Researcher: The target is a DUF3558 domain-containing protein from Sphingomonadales, possibly a single domain of it: MSGCRVVQVTETIKLGMLSGLTLMLTACGGNDGATNTTAASGGAKTAAANTGWNPLDACITLGKDAAGEASGSPVTGAELSSVVEGTDATAAFSMCTFKLANGGQLMLLTREAPSPDATAESIEKSRTADGTLPPATDVPGLGRAAMWSDQTKGLQVFLDDTRYVSINYYGLPAGATGKNQAVAVAKKLL

The starting design is a 66-residue minibinder: QTVEEVIAEKHRRLEEAVDAGDEPAARREVIQFNLFIDRVAPRGDPRAKRARRLLRRVARKVFFRQ

Here is the predicted structure of the unmutated complex.
Amino acid sequence: MSGCRVVQVTETIKLGMLSGLTLMLTACGGNDGATNTTAASGGAKTAAANTGWNPLDACITLGKDAAGEASGSPVTGAELSSVVEGTDATAAFSMCTFKLANGGQLMLLTREAPSPDATAESIEKSRTADGTLPPATDVPGLGRAAMWSDQTKGLQVFLDDTRYVSINYYGLPAGATGKNQAVAVAKKLL
Amino acid sequence: QTVEEVIAEKHRRLEEAVDAGDEPAARREVIQFNLFIDRVAPRGDPRAKRARRLLRRVARKVFFRQ
Repeated sequence: MSGCRVVQVTETIKLGMLSGLTLMLTACGGNDGATNTTAASGGAKTAAANTGWNPLDACITLGKDAAGEASGSPVTGAELSSVVEGTDATAAFSMCTFKLANGGQLMLLTREAPSPDATAESIEKSRTADGTLPPATDVPGLGRAAMWSDQTKGLQVFLDDTRYVSINYYGLPAGATGKNQAVAVAKKLL
Repeated sequence: QTVEEVIAEKHRRLEEAVDAGDEPAARREVIQFNLFIDRVAPRGDPRAKRARRLLRRVARKVFFRQ
């Protein structure tokens, strides 16, 4: 039973970095059978994140359904903007603005560097953007590093060494900050 | 789009929001423009330097109240 699934996509086991979180996620329709290896780690996380990720299309990367689910309000429109192709030296980038039925908006920014650039210095500089934005504070346990600002209603997450997202809410109903919703968005992109 | 084209577009959007007195829009545009400059513009780009000066001036009015 188990062997045939692996044979179909023999590289599915990927790189088993075998200790850590795994998540397989998938419910696996296409793989036939359920072969999970709980001993793997690390690599599964990266592989899962790469499957739906497209830094040139933040709208599709998250999707209207996931955006509405995380936001707690259906999406009524999505607009892609600021699409910049990367090069060997520069990052790929896009923004998607999701309009919410509650009158608010969710902005998702996706960025992918051409080589690892999530250094401690880069992460630390992201808190204020060199004094241009109000400071953000750490959100532990989310991606490689994450930080939240109540003033901008925005979450920045370094998903790994090359992938970065910013998640900002605007125009939410009174009393709502959007922090829990932004974290829910980020978790769908890990 | 090129980096230069995005900078010009975001600069225009920010100025339009400021000229209209639309503080919520100006806040959104400052956030989006700064994130673009910080994450994509090449280091030392003179267009990014000019944009950063504008962003700091507007951000003081809409985030820091000075």

Where does it sit?

Modeller: Its second helix lies across target strands carrying F93, M95, M107, L109, R111 and Y170. Its third helix meets the target loop around T132, L133 and P134. Every structure and effect here is predicted, with no binding measurements behind it. Each trial is compared with the reference, the best design so far.

Researcher: The first trial mutates the binder with R28->I, F36->I, R52->M and F64->L. On the target, the original residues respectively touch Y170; V84 and F93; A129 and T132, faintly; and L133 and P134. How does predicted recognition change?

Modeller: It worsens greatly, and the pose shifts. I28 adds target Q105 and M107, I36 trades target V84 for M95, and M52 and L64 have no lasting contact. Losing the aromatic rings may outweigh the added packing.

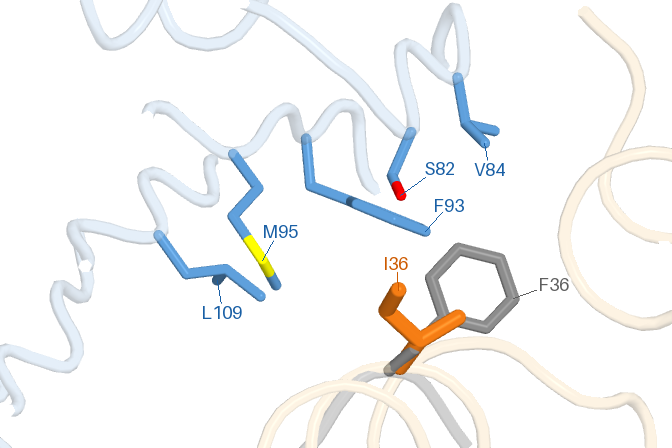
Binder mutation F36->I, with the old side chain gray, the new one orange, and target residues including V84, F93 and M95 blue. Throughout, dashed lines are the polar contacts of just the one model drawn; the text follows the consensus of the predictions, so the two can differ.

Researcher: Next come R39->I and R52->L. R39 lies against target R111, F158 and Y164 and hydrogen-bonds to S126; R52 skims the target loop. True or false: this variant is predicted to bind less tightly than the reference.

Modeller: True, much less tightly. The pose moves, and I39 keeps target R111 and Y164 but loses F158 and S126. L52 only grazes target T132. A branched hydrocarbon at 39 may suit this partly polar patch poorly, though either mutation could be responsible.

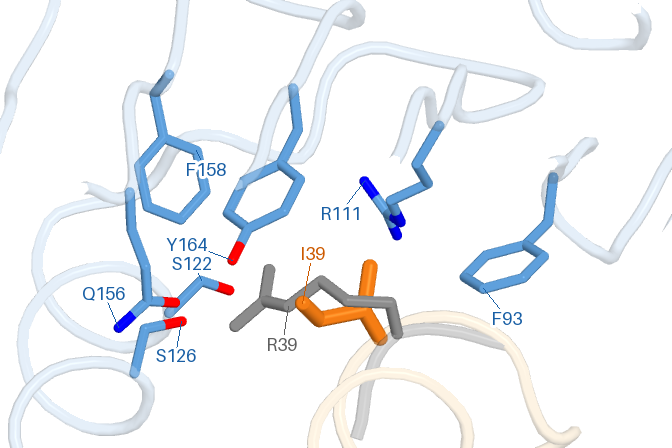
R39->I among target R111, S126, F158 and Y164.

Researcher: Take V3->I with R52->A. V3 just brushes target V84, as R52 does target A129 and T132. Frankly, is this bad news for modelled binding?

Modeller: Yes, predicted binding suffers. I3 remains marginal, A52 loses contact, and the shifted binder no longer rests A59 on target T132 or F64 on target L133. R52 might help position the third helix, but its faint contacts explain little.

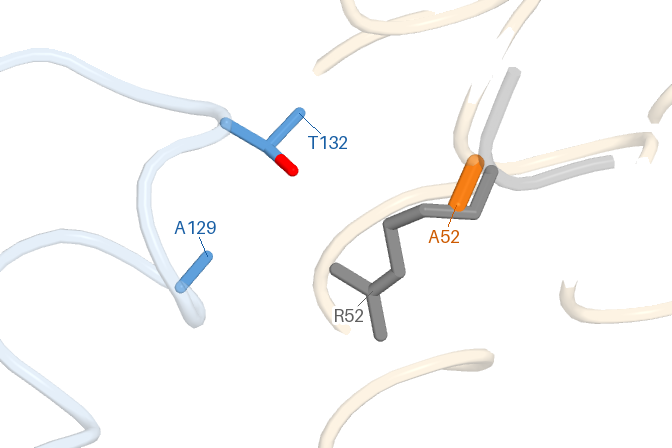
R52->A beside target A129 and T132.

Researcher: Consider I31->F, N34->R, D38->Q and F64->S. I31 touches target T152, D38 grazes target S126, and N34 and F64 share the target's T132 to P134 stretch. Does the variant gain or lose predicted affinity?

Modeller: It loses predicted affinity. F31 still meets target T152 and Q38 brushes target D130, but R34 and S64 both disengage. A looser hold on the target loop is the likely cost.

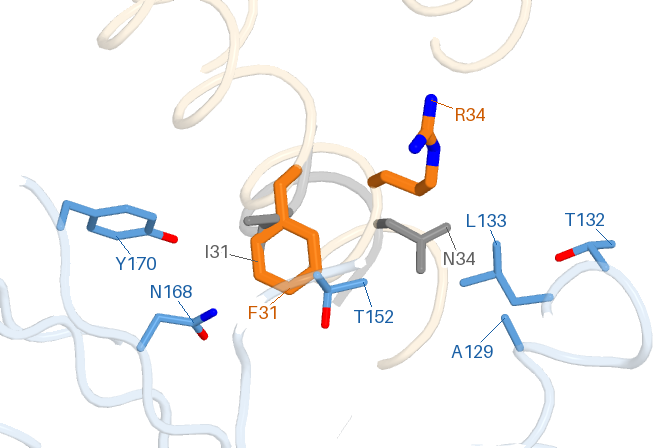
I31->F and N34->R near target T132, L133 and T152.

Researcher: K10 hydrogen-bonds to target S82 and touches M95, while F36 sits on target V84 and F93. Does K10->R with F36->W reduce computed binding?

Modeller: Yes, computed binding drops sharply. The binder cannot be placed reliably, so its new contacts are unknown. Tryptophan may be too bulky here, but its effect cannot be separated from the arginine's.

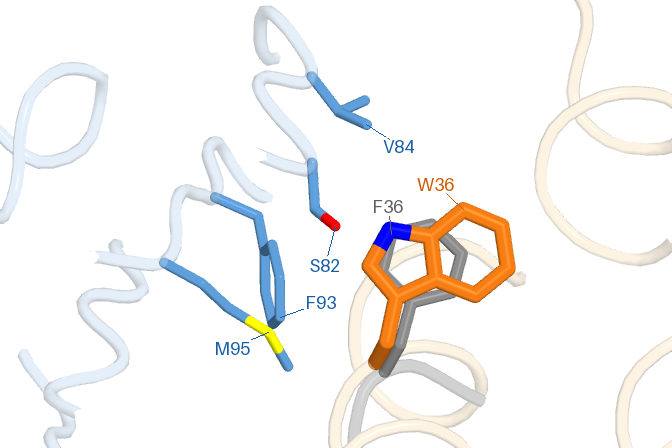
F36->W near target V84, F93 and M95, with the variant laid onto the earlier design's pose.

Researcher: V40 touches target F93. How does V40->M alone alter predicted recognition?

Modeller: It improves, and this becomes the reference. M40 keeps target F93 and also reaches V84, A91 and R111. The longer, flexible side chain probably fills space that valine leaves open.

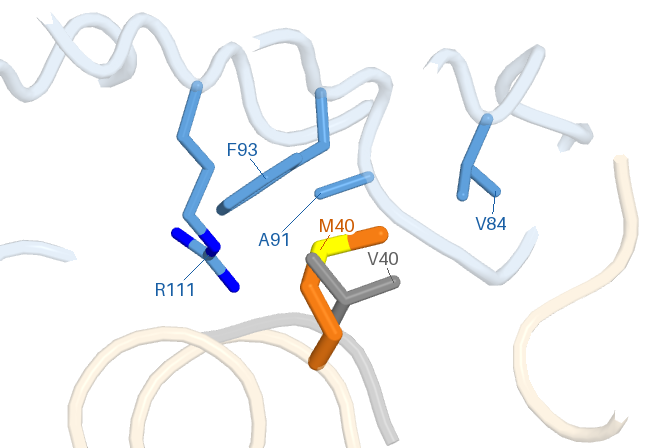
V40->M among target V84, A91, F93 and R111.

Researcher: Now R39->Q with M40->L. M40 occupies that patch, and R39 meets target R111, F158 and Y164 while hydrogen-bonding to S122 and S126. True or false: the variant is expected to bind less tightly.

Modeller: True, predicted binding is weaker, and the pose shifts. Q39 retains target R111, Y164 and S126 and adds F93, but loses F158 and S122. L40 reaches only target F93. Giving up methionine's reach plausibly contributes.

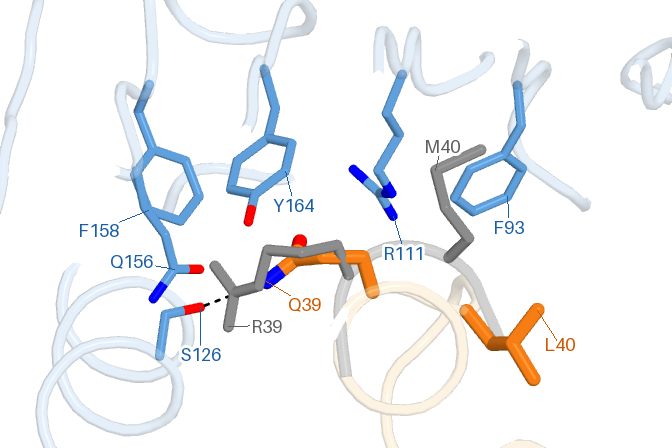
R39->Q and M40->L near target F93, R111 and Y164, with the old binder laid onto the new pose.

Researcher: Another trial combines Q1->H, Q32->R, L35->N and R39->F. Q1 pairs backbones with target V83, Q32 touches target M95 and M107, L35 meets target L109 and Q156, and R39 holds the target's R111 patch. Is that bad news for predicted binding?

Modeller: Yes, it suffers badly. H1 keeps the backbone bond, and R32 and N35 gain hydrogen bonds to target T97 and S166 respectively, but F39 merely leans on target R111. The new bonds may not repay the losses at 39 or the cost of stripping water from a polar residue at 35.

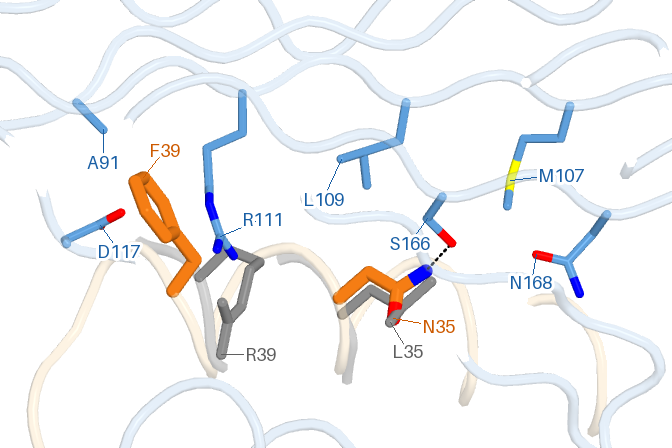
R39->F and L35->N near target L109, R111 and S166.

Researcher: What about R28->M, Q32->M, D38->R and R56->K? R28 touches target Y170, Q32 target M95 and M107, and R56 target T132; D38 sits near the target's similarly charged D130. Is predicted affinity gained or lost?

Modeller: It is lost. M28 adds target M107 and N168, M32 adds target L109, and R38 forms a salt bridge with target D130. However, the pose shifts, K56 disengages and F64 leaves target P134. The local gains may come at the expense of overall fit.

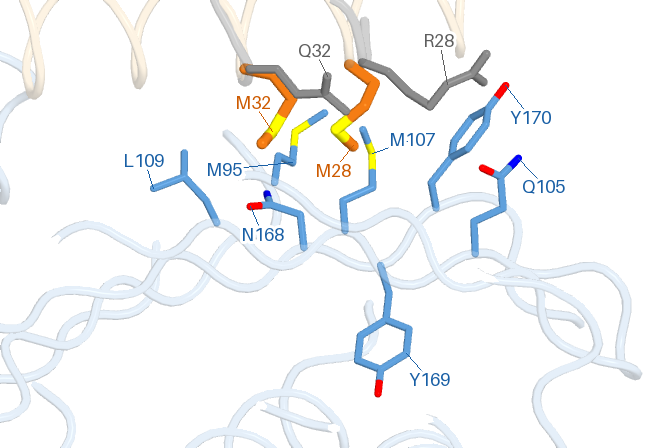
Q32->M and R28->M near target M95, M107, L109 and Y170.

Researcher: Does R28->M alone, replacing the arginine against target Y170, reduce modelled binding?

Modeller: Yes, modelled binding falls. M28 still touches target Y170, so the contacts do not explain why. Arginine's attraction to an aromatic ring is one possibility, though it may depend on neighbouring residues.

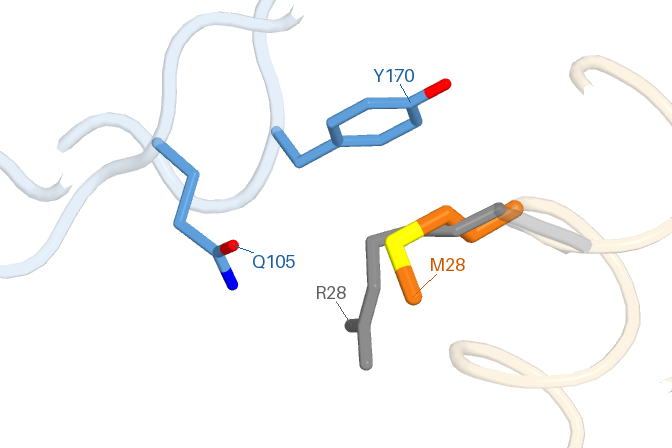
R28->M beside target Q105 and Y170.

Researcher: I31 rests on target T152, and R56 on target T132. How does I31->T with R56->K alter predicted recognition?

Modeller: It improves, and both mutations join M40 in the reference. T31 lightly touches target T152, N168 and Y170, K56 keeps target T132, and R28 now reaches target M107. A small polar residue at 31 may suit those polar neighbours, although neither mutation is tested alone.

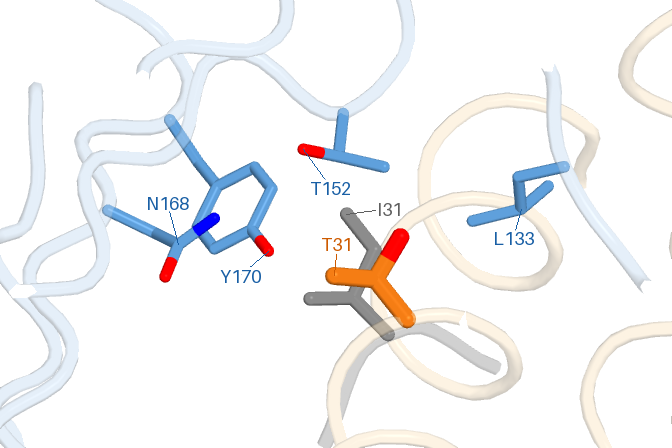
I31->T near target T152, N168 and Y170.

Researcher: Next are R28->K and F63->V. R28 lies on target M107 and Y170, and F63 on target L133, Q151 and T152. True or false: predicted binding is less tight than the reference's.

Modeller: True, by a wide margin. K28 keeps only target Y170, V63 scarcely reaches target Q151, and Q32 loses a hydrogen bond to target Y170. Valine is probably too small to cover this surface, and the lysine may also cost something.

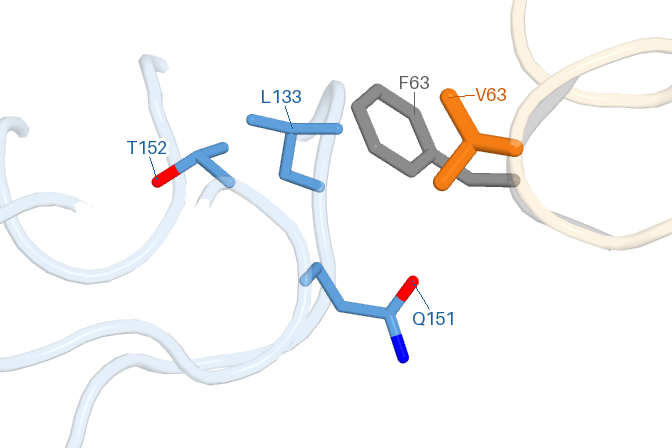
F63->V beside target L133, Q151 and T152.

Researcher: Take Q1->I, M40->I, L55->W and F64->M. Q1 hydrogen-bonds to the target backbone at S82 and V83, M40 fills the target's F93 patch, L55 grazes target T132, and F64 touches target P134. Bad news for computed binding?

Modeller: Yes, computed binding suffers heavily. I1 touches target V83 without the hydrogen bonds, I40 keeps only target F93, and M64 has no stable partner. W55 settles on target T132, apparently too little to compensate.

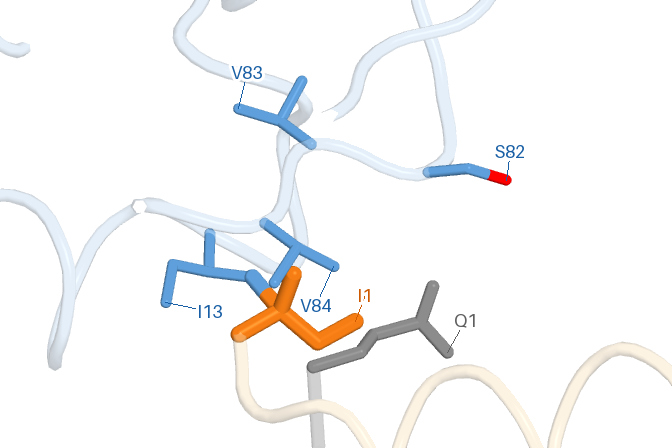
Q1->I near target S82, V83 and V84.

Researcher: Consider R28->M, V30->S, R39->Q and F63->W. R28 touches target M107 and Y170; V30 has no consistent contact; R39 meets target R111, S126, F158 and Y164; and F63 covers target L133, Q151 and T152. Does the variant gain or lose predicted affinity?

Modeller: It gains predicted affinity and becomes the reference. W63 adds target P134, M28 keeps the arginine's partners, and S30 brushes target L133. Q39 gives up target S126 and F158 but removes a positive charge beside target R111. Elsewhere, N34 hydrogen-bonds to target T132, and D38 forms a salt bridge with target K125.

Broader loop coverage and less repulsion may help, but no mutation earns sole credit. Context seems to matter, since R28->M alone and R39->Q with M40->L both fare worse on an earlier reference.

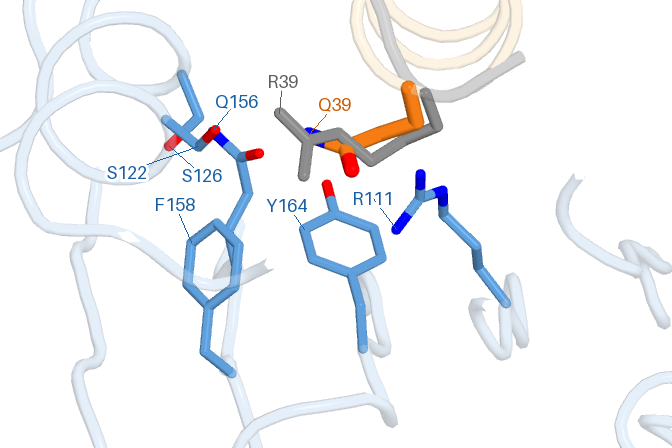
R39->Q among target R111, S126, F158 and Y164.

Researcher: Now H11->W, A25->R, F33->L and R43->P. Of the original residues, only R43 steadily engages the target, through salt bridges to its E121 and D130. Do these mutations reduce predicted binding?

Modeller: Yes, greatly. R25 reaches target Y170, but W11 and L33 remain unengaged, P43 loses the salt bridges, and the pose shifts. Proline removes the charge and may reshape the binder's loop; the other mutations could disturb its fold.

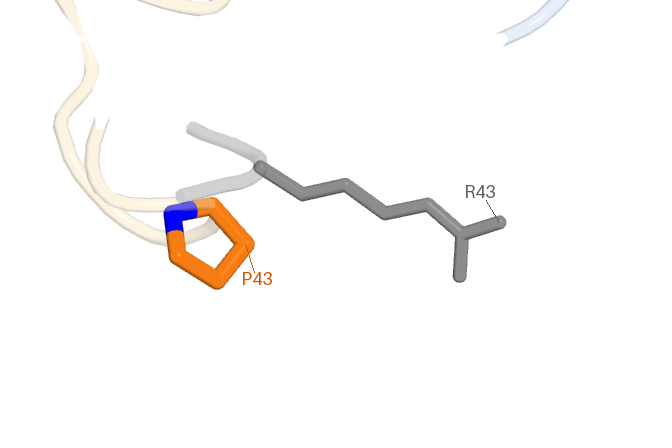
R43->P, with the old binder laid onto the new pose and no target residue close enough to draw.

Researcher: Which design is best overall?

Modeller: The one carrying R28->M, V30->S, I31->T, R39->Q, V40->M, R56->K and F63->W. It is predicted to be far better than the start, with a confidently modelled interface: QTVEEVIAEKHRRLEEAVDAGDEPAARMESTQFNLFIDQMAPRGDPRAKRARRLLKRVARKVWFRQ

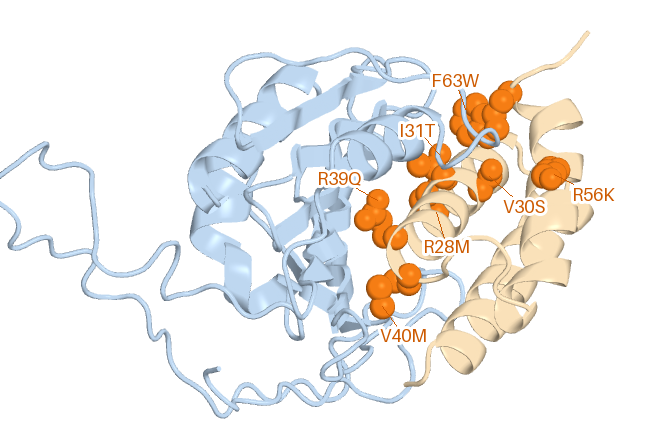
The whole final complex, with the target pale blue, the binder pale orange, and side chains that differ from the start as orange spheres.

Researcher: So what does this target want from a binder?

Modeller: The predictions favor a hydrophobic centre, with L35 on target L109, F36 on target V84 and F93, and a long, flexible M40, the only gain isolated by a single mutation. They favor large aromatics at binder positions 63 and 64, over target L133 and P134.

Around these they favor polar residues: Q1 on the target backbone, a small T31, Q32 at target Y170, N34 and K56 at target T132, D38 at target K125, and R43 at target E121 and D130. Binder position 39 takes glutamine or arginine, and 28 methionine or arginine, depending on context.

The predictions argue against branched residues at 40, hydrophobic ones at 39, shrinking 63 or 64, and replacing F36, R43 or R52, although much of that evidence comes from combined mutations.